Side-chain replacements in a minibinder for a PTS EIIB domain

The target is a PTS EIIB type-2 domain-containing protein from the Terrabacteria group.

Target sequence: MKKIVIACGAGLATSSMVKDKVEAILKQKGIAFQTVQCTLTEVDNYDGSVDLIITTMRVRKKYHSPVLSGSAYLSGVNEDEVTAKMLEILQG

Starting minibinder sequence: SPYTDDQVLRAIFKYVRQSAGTIEEVKRIIKAYGNLDEILDMLEEILDDGAYKMYKRQFSIILNS

Here is the predicted structure of the unmutated complex.
Amino acid sequence: MKKIVIACGAGLATSSMVKDKVEAILKQKGIAFQTVQCTLTEVDNYDGSVDLIITTMRVRKKYHSPVLSGSAYLSGVNEDEVTAKMLEILQG
Amino acid sequence: SPYTDDQVLRAIFKYVRQSAGTIEEVKRIIKAYGNLDEILDMLEEILDDGAYKMYKRQFSIILNS
């Protein structure tokens, strides 16, 4: 069971777009997962206890859990590169 | 404004990425939101430099349609 945080600075609709895409990819790959949406200020509650933090915007803070920008899933640009990185983190 | 930051960004992303809606609809939403510089600032904060450049171009195309 992979635990993933979707952290939003821009609001629920943009993080939901990222969450829906991430879940669709993981389901297609047969990876068991749980996702949680939260704000950037709430990420500290999950740091160190989840397998991946996906943000909808750039973050400068260091976390114990791996961090990946999910903005490619909003823009449609370079989705394959971000997907490969996500799968490398979760399956490696 | 009748639209939040989140609503205008969602409309732009869905139009550009998924061809959702018409250029006239997304232009109307952008104009009703009103603060065009704020939209570009938000896109720049969200997107990497390459994607931002593409979206800035699409934003101009939408407004000039």

Every structure and binding outcome described here is predicted by computation, and none has been measured.

The first mutant changes R to A at binder position 10, and is predicted to bind far more tightly than the starting design. The arginine, in helix 1, lay against target M17, whereas the alanine meets target A13. Binder D6, one turn away, gains hydrogen bonds to the backbone of target G11 and L12 and packs against T14. The smaller side chain probably lets the helix seat that aspartate better. This mutant becomes the working design.

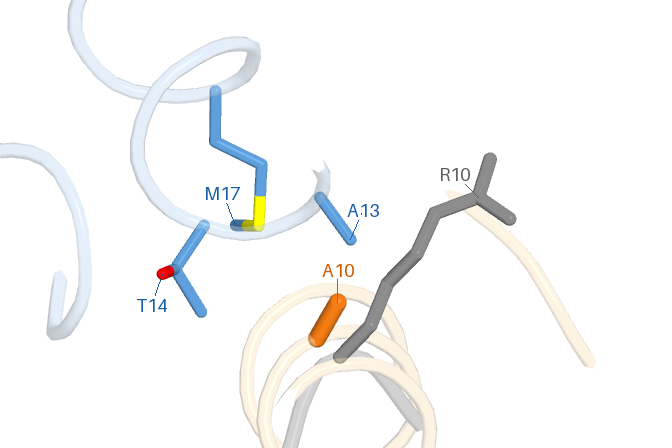
R to A at position 10, with the old side chain in gray, the new one in orange, and target A13, T14 and M17 in blue. The close-ups each come from a single predicted structure, whose polar contacts are dashed; the description keeps to bonds found in a majority of the models.

With F to I at position 13, the binder is predicted to bind much more weakly than the working design. The phenylalanine reaches from helix 1 across target T14, M17, L74 and S75, while isoleucine keeps only M17 and L74. Binder D6 also loses its hydrogen bond to target G11. A short, branched side chain seems unable to cover this patch as the ring does, and F13 stays.

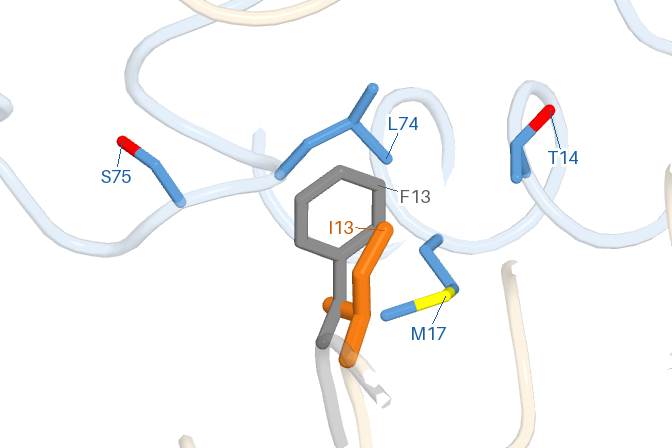
F to I at position 13, beside target T14, M17, L74 and S75.

The next mutant combines N to D at position 35, M to Q at position 42 and D to P at position 48. Predicted binding is far weaker, and the set is dropped. Loop position 35 has no lasting target contact in either form, Q42 in helix 3 grazes target M57, and the loop proline settles against target V77. Helix 1 gains some contacts, but binder D6 loses target G11 and binder F13 loses target T14. The effect cannot be assigned to any one replacement.

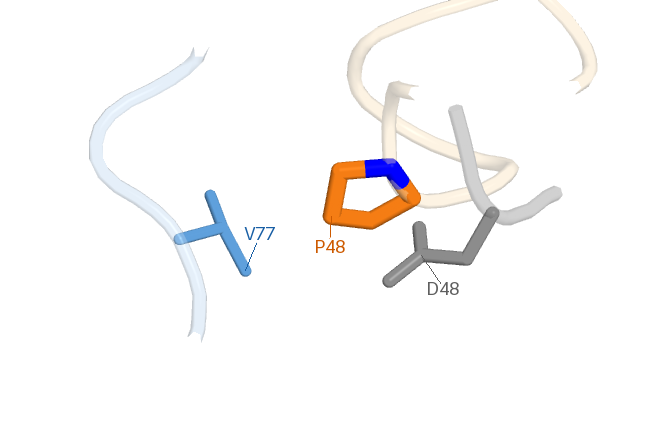
D to P at position 48 near target V77, with the old binder laid onto the new pose.

Three replacements in helix 1, D to T at position 6, F to Y at position 13 and R to E at position 17, give a mutant predicted to bind much more weakly. No reliable bound arrangement emerges for it. In the working design, which is retained, D6 hydrogen-bonds to the target backbone from G11 to T14, F13 covers a largely nonpolar patch, and R17 bonds to the backbone of target Y73. Removing a charge, adding a hydroxyl and reversing a charge could each disturb these contacts.

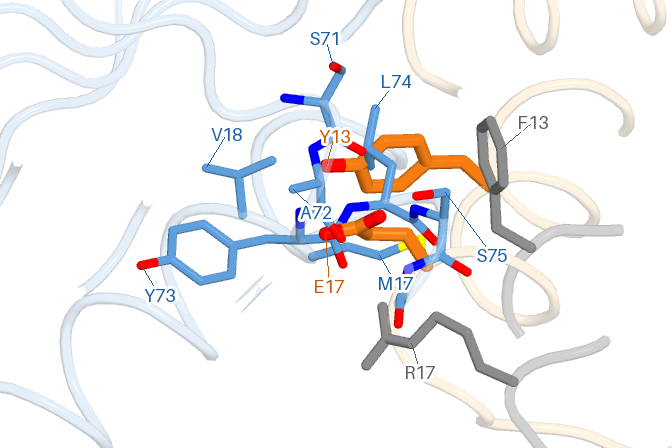
R to E at position 17 and F to Y at position 13, laid onto the working design's pose near target M17, Y73, L74 and S75.

Another mutant carries F to L at position 13, R to L at position 17 and D to Q at position 48. It is expected to bind far more weakly, and cannot be placed on the target with confidence. Leucine has neither the broad face of F13 nor the hydrogen-bond donors of the R17 side chain. Since binder D48 only brushes target R58 and N78, the helix 1 replacements are the likelier causes, though neither is isolated.

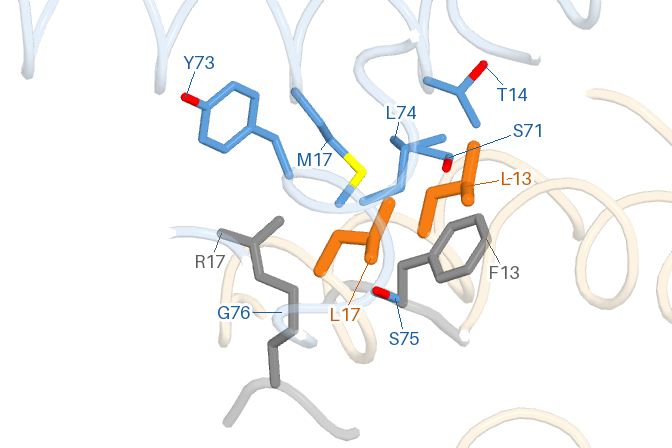
R to L at position 17 and F to L at position 13, laid onto the working design's pose near target T14, M17, Y73 and L74.

When A to M at position 10 accompanies R to I at position 17 and D to Q at position 48, modelled binding is much weaker. The mutant has no dependable pose and is set aside. Methionine restores bulk where shortening the side chain helped, and isoleucine cannot reproduce the arginine's hydrogen bond to target Y73. Either might contribute to the loss.

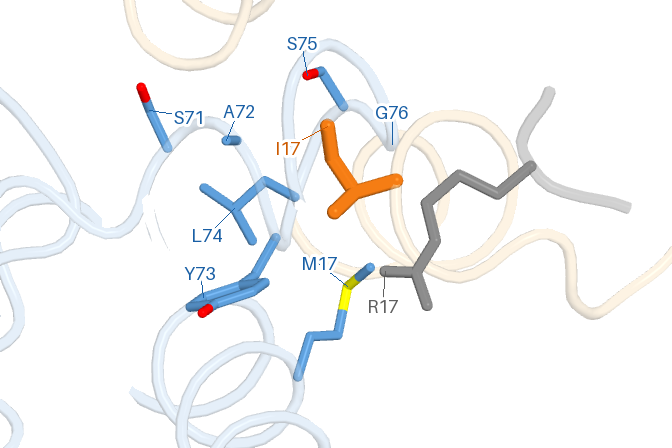
R to I at position 17, laid onto the working design's pose near target M17, Y73, S75 and G76.

A mutant with D to L at position 5, D to P at position 48 and S to D at position 60 is predicted to bind more tightly. Positions 5 and 60, in helices 1 and 4, make no persistent target contact before or after. The proline exchanges glancing contacts with target R58 and N78 for one with S71, and binder M42 now rests on target M57. These small changes do not clearly explain the gain, and the same proline appeared in an unfavorable combination earlier. All three replacements enter the working design.

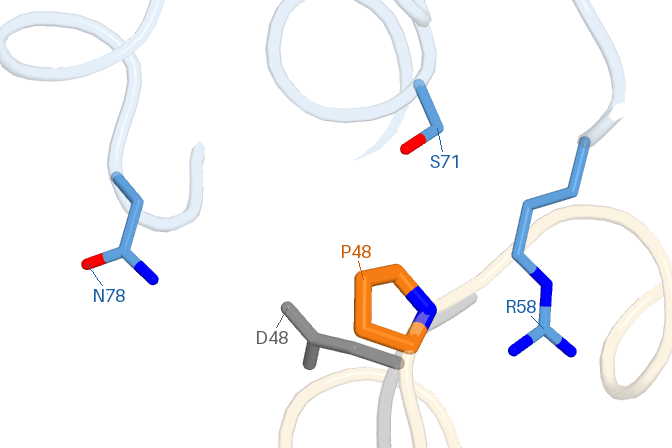
D to P at position 48, with target R58, S71 and N78.

Changing Y to H at position 55 makes predicted binding far weaker than that of the new working design. The tyrosine, in helix 4, lies against target S75 and hydrogen-bonds to its backbone. Histidine keeps both interactions and adds contact with target V77, but packing is lost between binder D6 and target T14 and between binder F13 and target S75. The shorter residue may keep its hydrogen bond at the cost of shifting the binder.

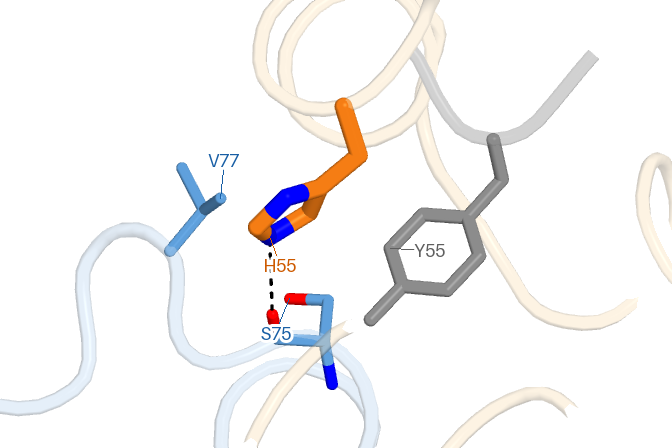
Y to H at position 55 near target S75 and V77, with the old binder laid onto the new pose.

The replacement Y to R at position 55 yields a mutant predicted to bind much more weakly. Arginine bonds to the backbone of both target S75 and G76 and touches V77. However, binder positions 13, 17 and 55 all stop packing against target S75, and binder D6 no longer packs against target T14. An extra hydrogen bond apparently does not make up for the looser fit, so Y55 remains.

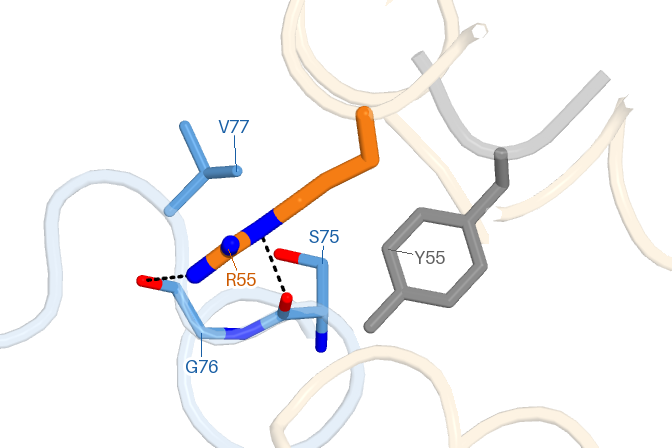
Y to R at position 55 near target S75, G76 and V77, with the old binder laid onto the new pose.

For L to Y at position 47, the computed result is far weaker binding. This loop leucine only skims target R58, S71 and S75. Tyrosine makes fuller contact with S75, while binder F13 loses its own contact there. The larger ring may intrude on a surface that helix 1 already uses, and the leucine is kept.

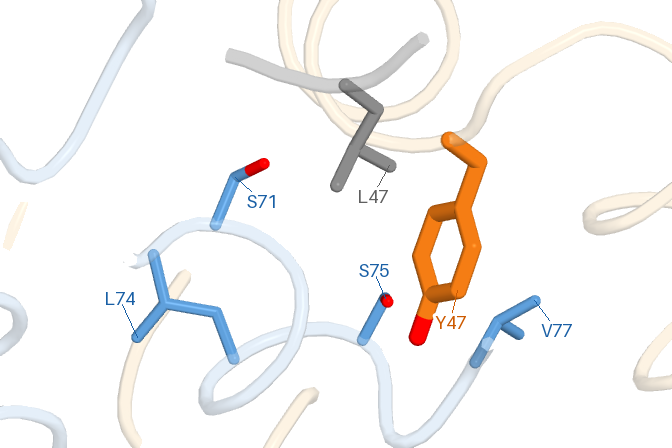
L to Y at position 47, with target S71, L74, S75 and V77.

Together, E to Q at position 45, A to G at position 51 and Y to R at position 55 are predicted to weaken binding greatly. In helix 3, E45 lay against target M57, which glutamine scarcely reaches. In helix 4, glycine gives up the alanine's contact with target V77 and may also make the helix less stable. R55 was already very unfavorable alone, so the cost of the other two replacements is unknown.

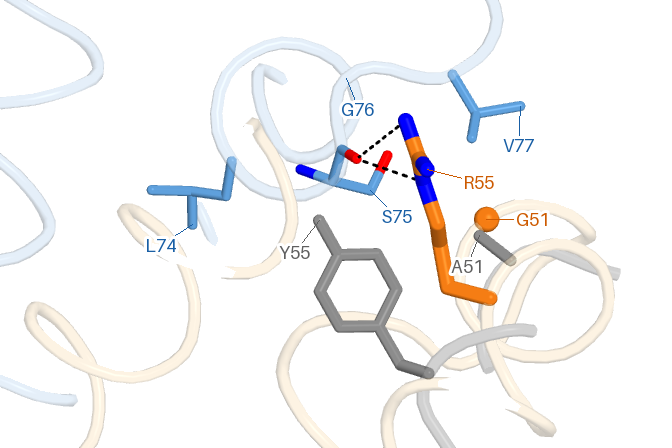
Y to R at position 55 and A to G at position 51, with target L74, S75, G76 and V77.

The mutant with F to A at position 13 is predicted to bind far more weakly. Alanine still touches target M17 but leaves T14, L74 and S75, and no contacts change elsewhere. Taken with the isoleucine result, this suggests that the area covered by the phenyl ring matters in its own right.

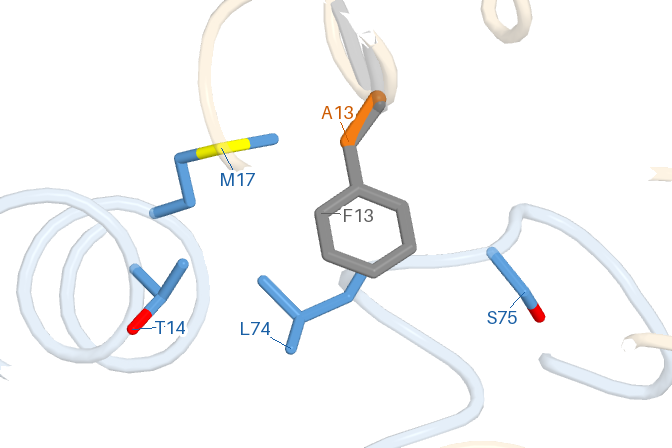
F to A at position 13, beside target T14, M17, L74 and S75.

Combining D to I at position 6, F to I at position 13 and K to M at position 14 gives much weaker predicted binding. No trustworthy pose is found. The replacements remove the aspartate's hydrogen-bonding group, the aromatic ring and the charge of a lysine that lay along target M17. Because I13 was very costly alone, this mutant says little about the other two positions.

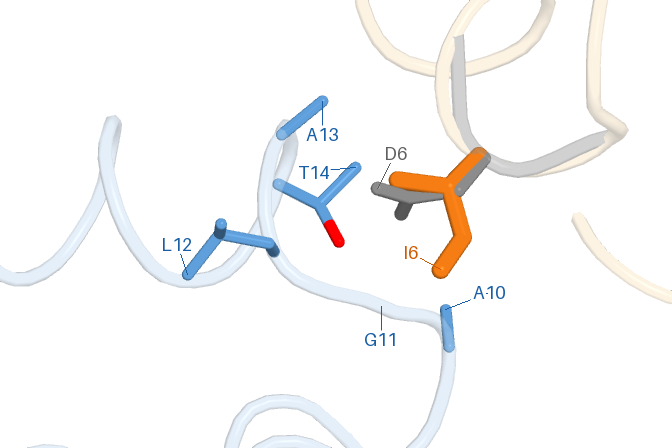
D to I at position 6, laid onto the working design's pose near target A10, G11, L12, A13 and T14.

After Y to S at position 55, the binder is expected to bind much more weakly. Serine has a hydroxyl but makes only marginal contact with target S75 and V77, and the hydrogen bond to the S75 backbone disappears. Binder F13 and R17 also lose their packing on that residue. Tyrosine probably suits the site because its ring both fills the space and holds a donor at a suitable distance.

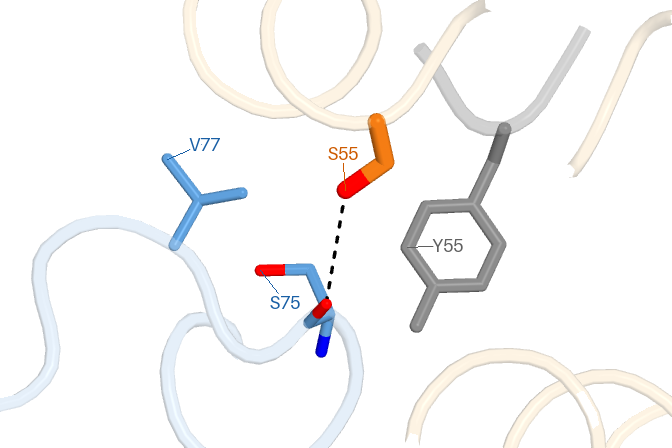
Y to S at position 55 near target S75 and V77, with the old binder laid onto the new pose.

A single replacement, D to M at position 6, is predicted to make binding far weaker, and leaves the binder's placement uncertain. The aspartate sits where the target loop bearing A10 and G11 turns into a helix, bonding to the backbone of G11, L12, A13 and T14 and to the T14 side chain. Exposed backbone NH groups at the start of a helix are natural partners for an anion. Neutral methionine presumably cannot satisfy them, and D6 stays.

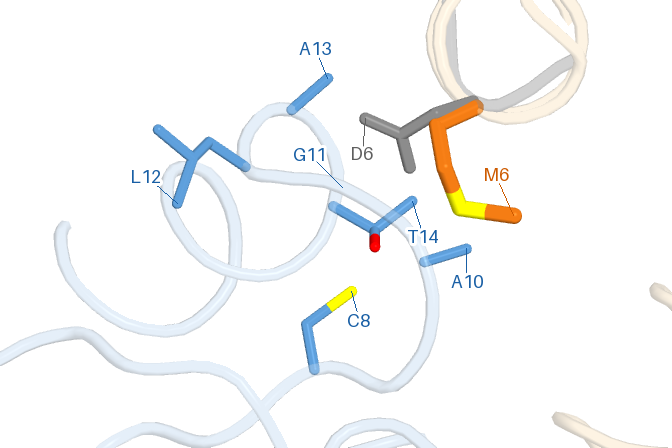
D to M at position 6, with target C8, A10, G11, L12, A13 and T14.

With Q to G at position 18, the mutant is predicted to bind more tightly. Neither residue has a stable contact with the target, so the contacts offer no explanation. The position lies in the loop just after binder R17, where glycine might ease the turn out of helix 1. The replacement joins the working design.

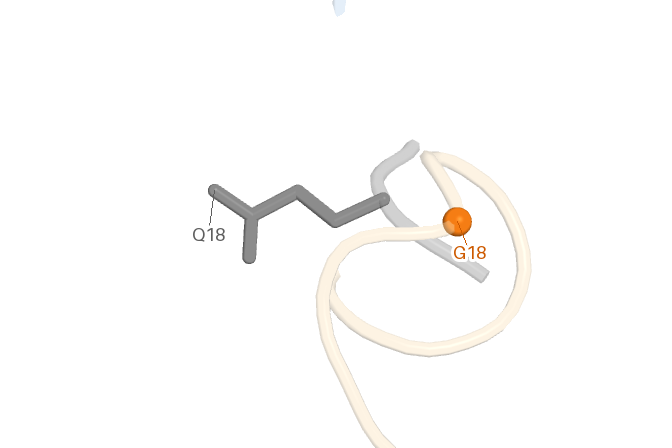
Q to G at position 18, with no target residue close enough to be drawn.

The best design overall thus carries D to L at position 5, R to A at position 10, Q to G at position 18, D to P at position 48 and S to D at position 60. Its interface is modelled with confidence, and it is predicted to bind far more tightly than the starting design.

Final sequence: SPYTLDQVLAAIFKYVRGSAGTIEEVKRIIKAYGNLDEILDMLEEILPDGAYKMYKRQFDIILNS

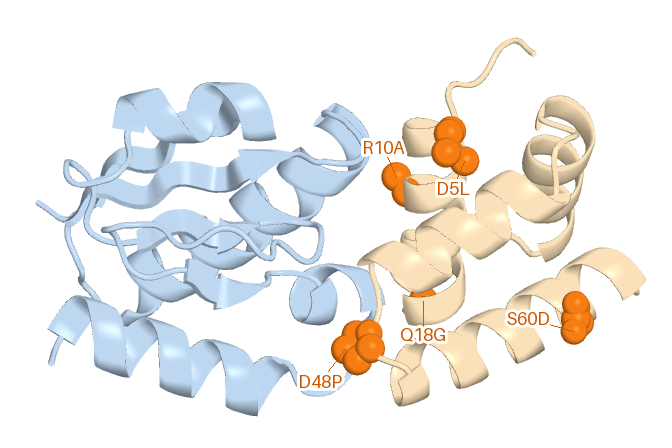
The final complex, with the target in pale blue, the binder in pale orange and the side chains that differ from the start as orange spheres.

The predictions favor a binder whose first helix presents an aspartate at position 6 to the target backbone from G11 to T14, a small residue at position 10 beside target A13, and a phenylalanine at position 13 across target T14, M17, L74 and S75. Binder R17 bonds to the backbone of target Y73 and, in the final model, forms a salt bridge with target E79 despite the like charge of K21 nearby. Its importance is less certain, since it was only replaced along with other residues.

On helix 4, the predictions favor tyrosine at position 55 against target S75. Binder A51 and M54 cover target V77, and binder M42, E45 and I46 meet target M57, though none of these was tested alone. Glycine is preferred to glutamine at position 18, while L5, P48 and D60 are supported only as a group. The changes to avoid are removing the carboxylate at position 6, restoring a long side chain at 10, shrinking the residue at 13, placing tyrosine at 47, and exchanging Y55 for histidine, arginine or serine. In these models, a new local contact tends not to pay when it comes with poorer seating of binder D6 or F13.